# Side chains at the interface of a minibinder and an Aha1-like domain

The starting design is a 66-residue minibinder of three helices, with the third running through the middle of the interface. Its target is an Activator of Hsp90 ATPase homologue 1/2-like C-terminal domain-containing protein from Actinomycetota.

Target sequence: MAVRQHLVQSPPSAVWEVLSDPDRYAEWVVGTEETTPLFGTWPEVGAALRYTVALGPYRFEGSTVVRRLEPPHRLELEARSGPAGTARIAIEIVPWGEDTLVIVDEHPLRGPGARLHNAVVEAALQLRHRRMLRRLAEVVESTAATRA

Starting design: MSVEELREFALKLIDQMEQYAVTERNKRLVKYFRKLVKRYRTEDNLETVISVIVEFYLEAIAEAAQ

Structure prediction before any mutation:
Amino acid sequence: MAVRQHLVQSPPSAVWEVLSDPDRYAEWVVGTEETTPLFGTWPEVGAALRYTVALGPYRFEGSTVVRRLEPPHRLELEARSGPAGTARIAIEIVPWGEDTLVIVDEHPLRGPGARLHNAVVEAALQLRHRRMLRRLAEVVESTAATRA
Amino acid sequence: MSVEELREFALKLIDQMEQYAVTERNKRLVKYFRKLVKRYRTEDNLETVISVIVEFYLEAIAEAAQ
């Protein structure tokens, strides 16, 4: 289980706007090259995106499905990545004065990843979540600056 | 973490992935990842590569368990 939090210097509505925009997914999900719709209308429950992670000549495809939507404060996704299994990713939006505290919690649901207990892998996942949250903050804050 | 700390961590992650690289494809991936990590010079690039390597490492564990 990996939990991370980050203060985003923008109001909760600005954070929610980015999270609910399927065209912005690749901007804040680290390593994602591009996304394409699979079905449904993001971010409605059941809506899905196909994502591609690329590193040189190697490509990896997965999908993300919305499993819970509680506007304006909670979005839960299920990431599916072939034999590695599935994970639940919960994103919570908490007002913090004029700003927003974003909390990300990831739980493996099935596959070998659900039983993996390795300090190096756990540290790598924590770095990934920290990087993702910093990227989300950058996207949200730059969008707010453009509108100002 | 500094660039040097991130590089050492990434190499450690790759070393662990290698223990599960039972297919020729995954053995080649391990070699490729080492080459990339040694070439990258910024925190941003190294953090991104670590995030991607984790996904391939989890896949290698799953394949080795089959």

Binder helix 1 rests on the target helix that carries Val120, Ala124 and Leu127. Helix 2 covers the target's strands and turn around Leu55 and Tyr58. Helix 3 touches both surfaces, stretching from the target's Arg130, Arg131 and Arg134 to its Phe60, Pro83 and Pro112.

Every structure and binding outcome here comes from computation rather than experiment. Each round makes one substitution in the reference, the best design so far, and only a predicted improvement is carried forward.

## Along helix 3

Round 1 puts tyrosine in place of binder Val54, and the predicted hold on the target is essentially unchanged. The ring keeps valine's contact with target Ala124 and reaches Leu125, while binder Ile50 loses touch with Ala124. The gain and loss may offset each other, and valine stays.

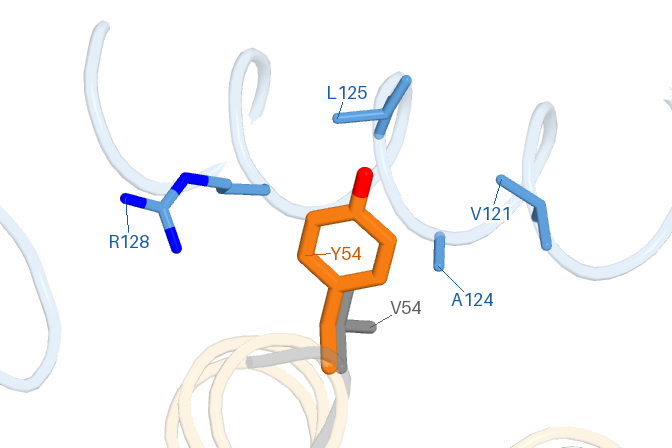
Tyrosine (orange) in place of binder Val54 (gray), with target Val121, Ala124, Leu125 and Arg128 in blue. Throughout, dashed lines are the polar contacts of just the one model drawn; the text follows the consensus of the predictions, so the two can differ.

As for glutamine in place of binder Glu59, in round 2, the design is predicted to bind far better and becomes the reference. Glutamate lies against target Pro83, whereas glutamine only grazes Phe60, Pro83 and Ala84. Such light contacts do not explain so large a gain. A plausible reason is the removal of a negative charge, which is costly to strip of water beside a nonpolar patch.

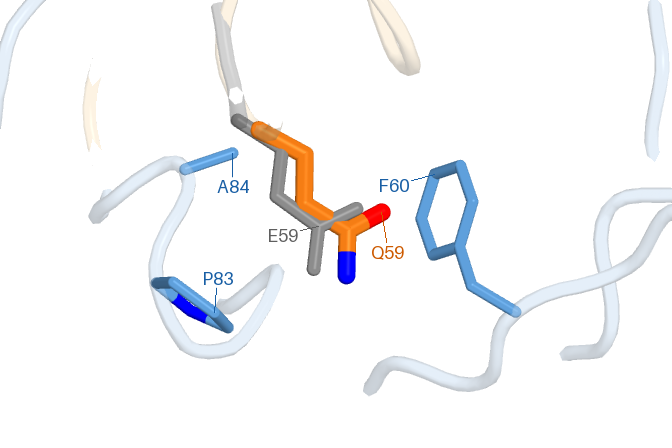
Glutamine in place of binder Glu59, with target Phe60, Pro83 and Ala84.

In round 3, the computed effect of threonine in place of binder Ser51 is weaker engagement. Both side chains meet target Val30 and Arg128, and binder Leu58 even gains contact with target Pro112. Threonine keeps the hydroxyl but adds a branching methyl group, which may crowd a close approach between the proteins.

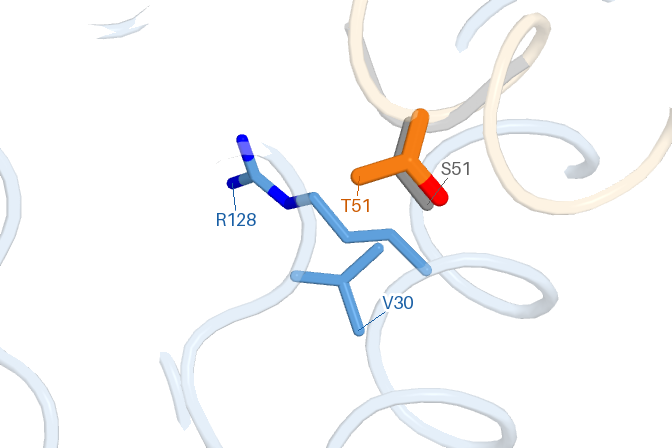
Threonine in place of binder Ser51, with target Val30 and Arg128.

## Helix 2 and the target's strands

Should histidine take the place of binder Tyr32, as in round 4, the target is expected to be held more weakly. Tyrosine spreads across target Leu55, Gly56, Pro57 and Tyr58, but histidine reaches only Tyr58. The smaller, more polar ring probably covers this turn less well.

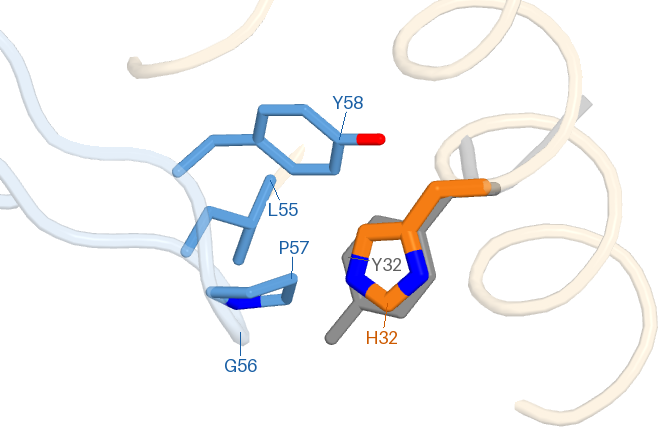
Histidine in place of binder Tyr32, with target Leu55, Gly56, Pro57 and Tyr58.

With phenylalanine in place of binder Leu36 in round 5, the modelled hold loosens. Either residue touches target Leu55, but packing is lost between binder Glu47 and target Arg131, and between binder Val52 and target Val53. The larger, rigid ring may nudge helix 3 out of position.

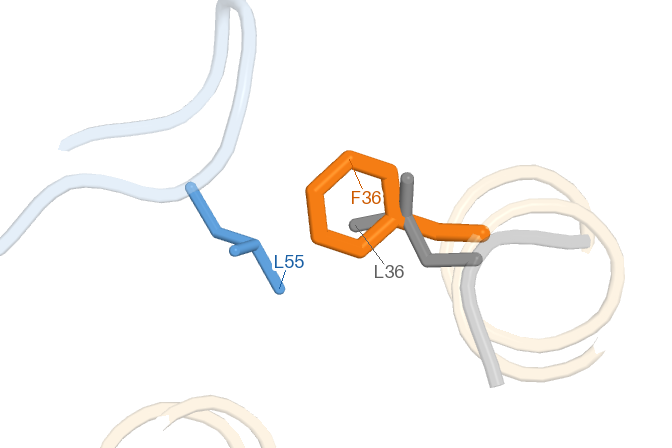
Phenylalanine in place of binder Leu36, with target Leu55.

## Around the target's long helix

Round 6 tries isoleucine in place of binder Phe9, and the design ends up with better predicted binding, making it the reference. Phenylalanine touches target Val120, Ala123, Ala124 and Leu127, while isoleucine keeps only Ala124 and Leu127. Elsewhere, binder Tyr20, Val54 and Glu55 gain contacts with target Pro112, Arg128 and Val53, respectively, although other contacts with target Val120 and Leu55 lapse. The smaller side chain may let the whole binder settle more comfortably.

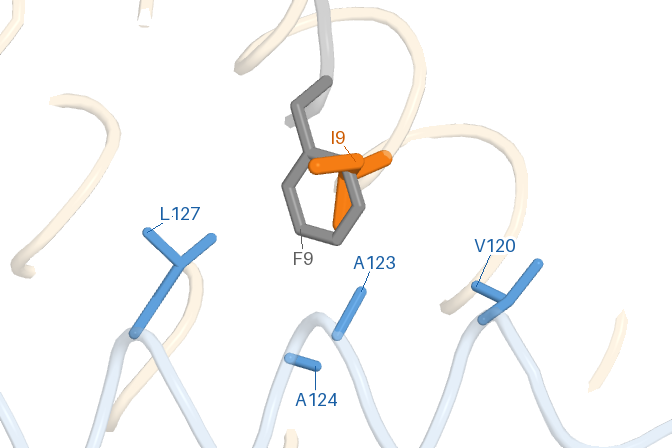
Isoleucine in place of binder Phe9, with target Val120, Ala123, Ala124 and Leu127.

Valine in place of binder Ser51, in round 7, reduces computed engagement. Target Val30 and Arg128 remain its neighbours. Binder Leu13 gains target Val120 and Val121, but on helix 3, Val49 parts from target Leu55 and Val54 from target Ala124. A branched side chain here plausibly disturbs the seating of that helix.

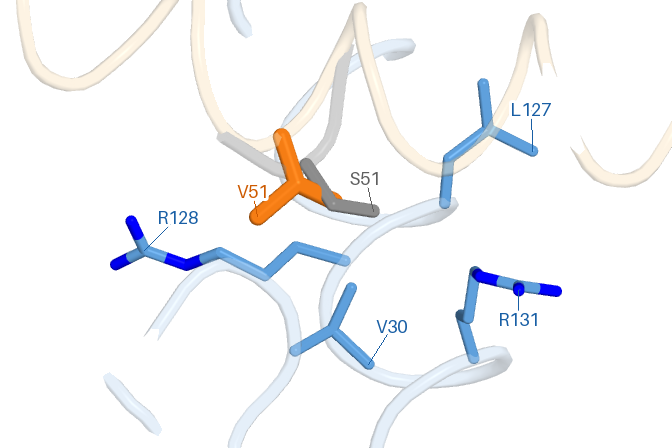
Valine in place of binder Ser51, with target Val30, Leu127, Arg128 and Arg131.

If valine stands in place of binder Tyr57, as in round 8, the prediction is a weaker hold. Tyrosine leans on target Val121, whereas valine finds no lasting partner on the target. It is hydrophobic but apparently too short to span the gap.

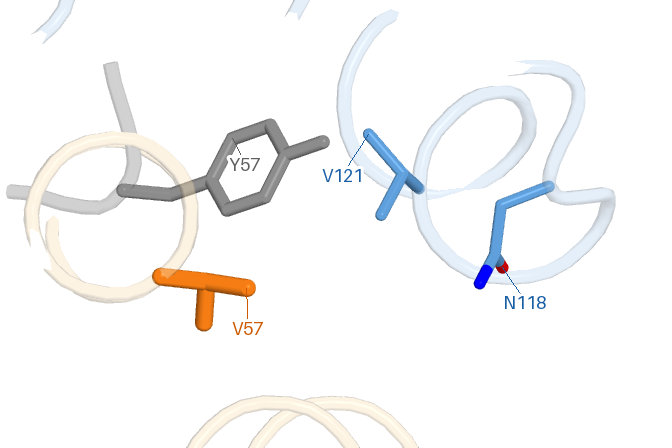
Valine in place of binder Tyr57, with target Asn118 and Val121.

With methionine in place of binder Ile50 in round 9, the predicted hold loosens sharply. Both residues sit against target Ala124 and Leu127, so the contacts leave the drop unexplained. Perhaps compact isoleucine fills the space in a way that long, flexible methionine cannot.

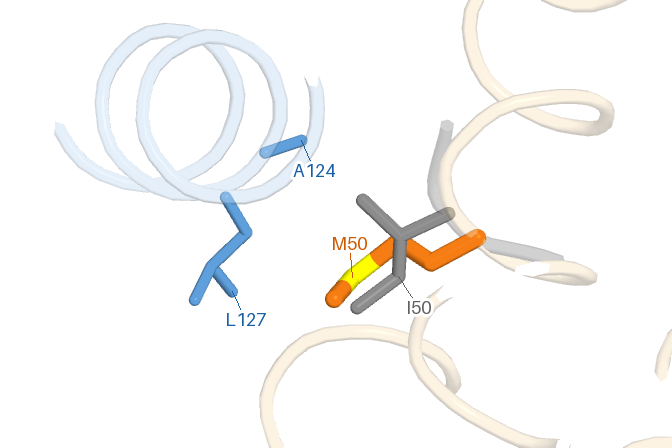
Methionine in place of binder Ile50, with target Ala124 and Leu127.

As for leucine in place of binder Glu55, in round 10, the design is computed to bind better and becomes the reference. Leucine keeps glutamate's contacts with target Val53, Phe60 and Arg128 but gives up the salt bridge to Arg128. Binder Leu13 and Gln16 also regain target Val120. Beside valine and phenylalanine, a nonpolar side chain is probably worth more than an ion pair whose partners must shed water to meet.

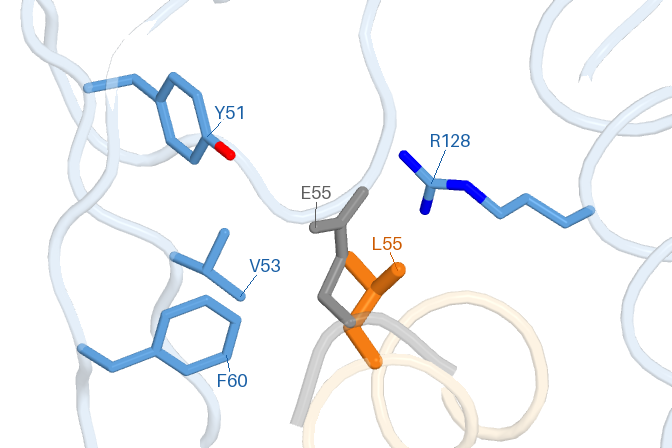
Leucine in place of binder Glu55, with target Tyr51, Val53, Phe60 and Arg128.

In round 11, the predicted effect of tryptophan in place of binder Ser51 is greatly reduced engagement. In the reference, serine nestles against target Val30 and Arg128, with a backbone hydrogen bond to the latter. Tryptophan touches target Leu125 and Arg128, losing both Val30 and that bond. Its bulky indole ring seems too large for the space serine occupies.

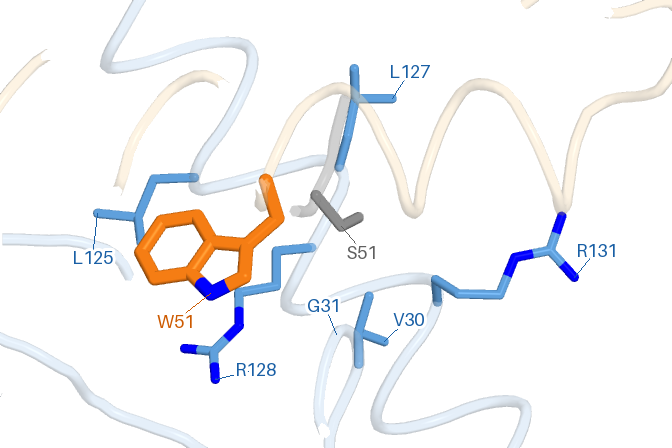
Tryptophan in place of binder Ser51, with target Val30, Gly31, Leu125, Leu127, Arg128 and Arg131.

## From target Tyr58 and Phe60 to Arg131

Should alanine be adopted in place of binder Leu29, as round 12 tests, the target is expected to be held about equally tightly. Alanine still touches target Tyr58, and binder Arg28 and Phe33 now meet that ring too, perhaps making up for the lost bulk. Leucine stays.

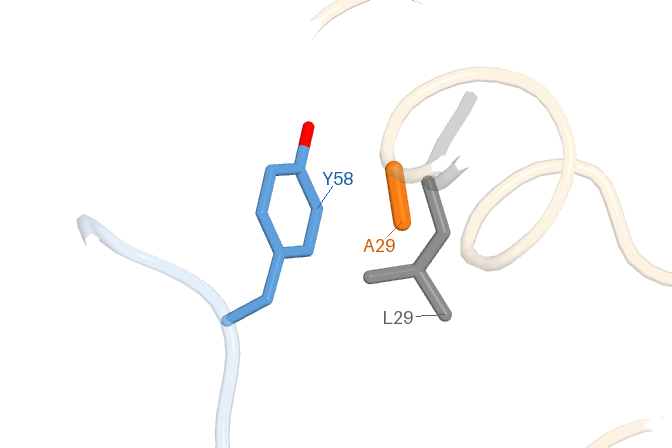
Alanine in place of binder Leu29, with target Tyr58.

With valine in place of binder Gln59 in round 13, the modelled hold is about the same. In the current reference, glutamine contacts target Phe60 and Ala84 and forms a hydrogen bond to the backbone of target Ser81. Valine keeps only Phe60, which suggests that the bond adds little net benefit.

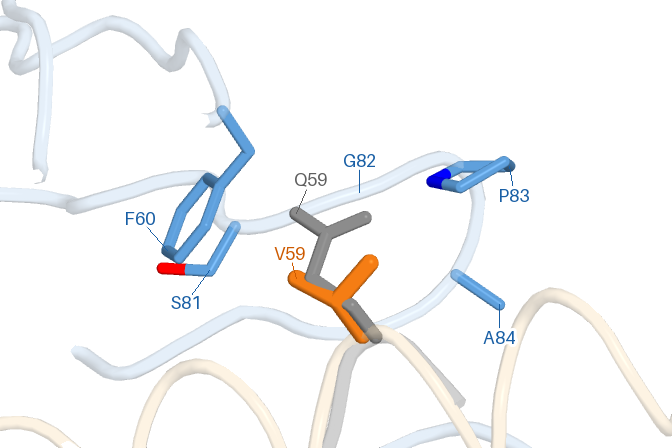
Valine in place of binder Gln59, with target Phe60 and Ser81 through Ala84.

Round 14 puts tryptophan in place of binder Asp44, and the design is predicted to bind about as well as before. Aspartate's salt bridge to target Arg131 gives way to a backbone hydrogen bond, and packing against the arginine persists. Binder Glu47 loses its salt bridge to target Arg134, while binder Phe56 gains target Ala54 and Leu55, possibly an even trade.

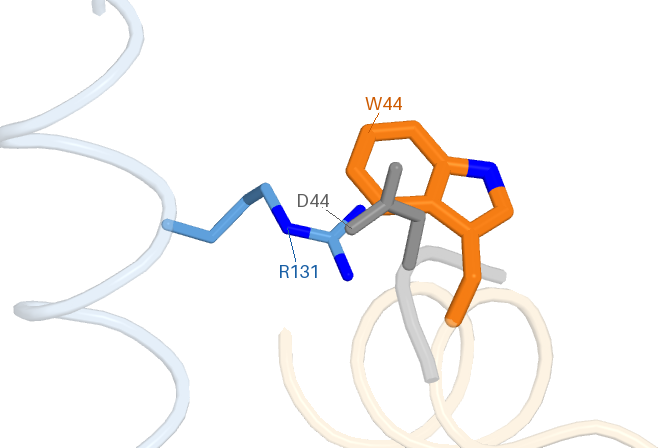
Tryptophan in place of binder Asp44, with target Arg131.

Glycine in place of binder Asp44, in round 15, leaves computed engagement comparable to the reference. The salt bridge disappears, and glycine merely brushes target Arg131. Since the largest and smallest residues both serve here, this side chain probably contributes little.

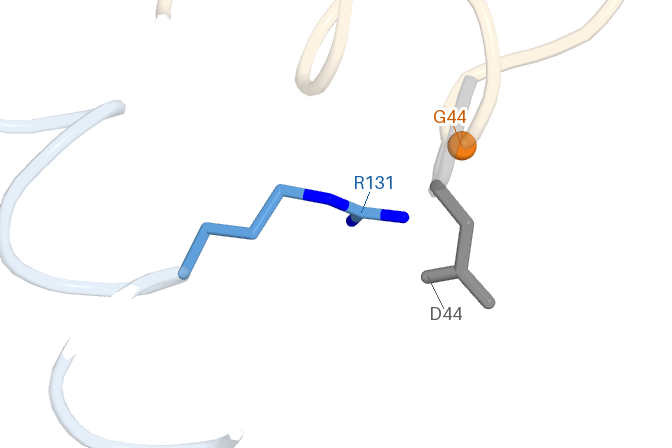
Glycine in place of binder Asp44, with target Arg131.

If threonine takes the place of binder Leu6, as in round 16, the expected hold is much the same. Leucine rests on target Leu127, which the shorter threonine scarcely reaches. Binder Ile9 picks up target Ala123 and Ala124, and may compensate.

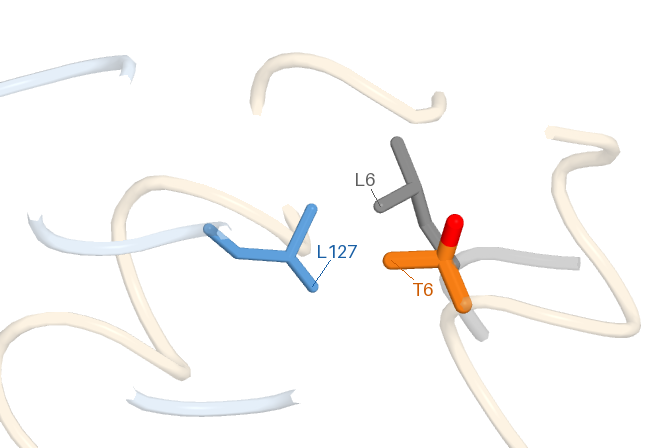
Threonine in place of binder Leu6, with target Leu127.

With leucine in place of binder Gln59 in round 17, the predicted hold hardly changes. Leucine keeps target Phe60, exchanges Ala84 for Pro83 and forgoes the hydrogen bond to Ser81. Nonpolar contact appears to be an adequate replacement on this patch.

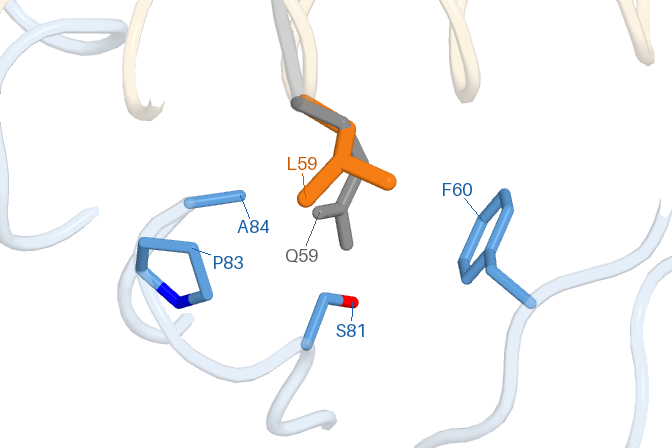
Leucine in place of binder Gln59, with target Phe60, Ser81, Pro83 and Ala84.

As for arginine in place of binder Gln59, in round 18, modelled binding ends up about level with the reference. Arginine retains target Phe60 and the hydrogen bond to the Ser81 backbone, though not Ala84. Even a positive charge is tolerated, supporting the inference that glutamate's drawback is its negative charge. Glutamine stays.

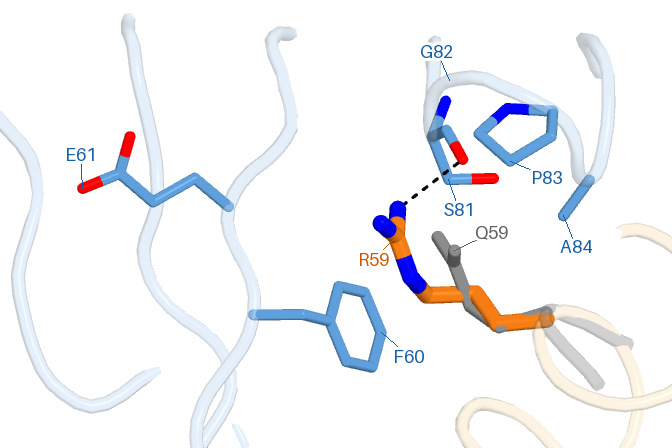
Arginine in place of binder Gln59, with target Phe60, Glu61 and Ser81 through Ala84.

## The interface as a whole

The best design overall is the reference from round 10. It carries isoleucine in place of Phe9, leucine in place of Glu55 and glutamine in place of Glu59. It is predicted to bind far better than the starting design, and its interface is modelled with confidence.

Final design: MSVEELREIALKLIDQMEQYAVTERNKRLVKYFRKLVKRYRTEDNLETVISVIVLFYLQAIAEAAQ

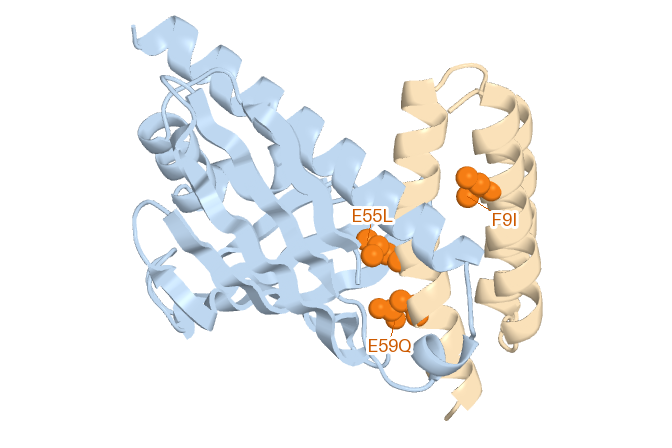
The final complex, with the target in pale blue, the binder in pale orange and the side chains that differ from the start as orange spheres.

The predictions favor a closely fitted, largely nonpolar helix 3 at the heart of the interface. That means binder Ile50 against target Ala124 and Leu127, a small serine at position 51 beside target Val30 and Arg128, leucine at 55 against target Val53 and Phe60, and the reach of Tyr57 toward target Val121. On the flanks, they prefer tyrosine to histidine at binder position 32, and aliphatic side chains to phenylalanine at 9 and 36. Binder positions 6, 29, 44 and 54 tolerate the substitutions tried, and glutamine, valine, leucine and arginine serve about equally at 59.

The same predictions advise against glutamate at binder positions 55 and 59, added bulk at 51, methionine at 50 and a short side chain at 57. On this target they appear to reward fit, and keeping negative charge off nonpolar patches, more than any one salt bridge tested.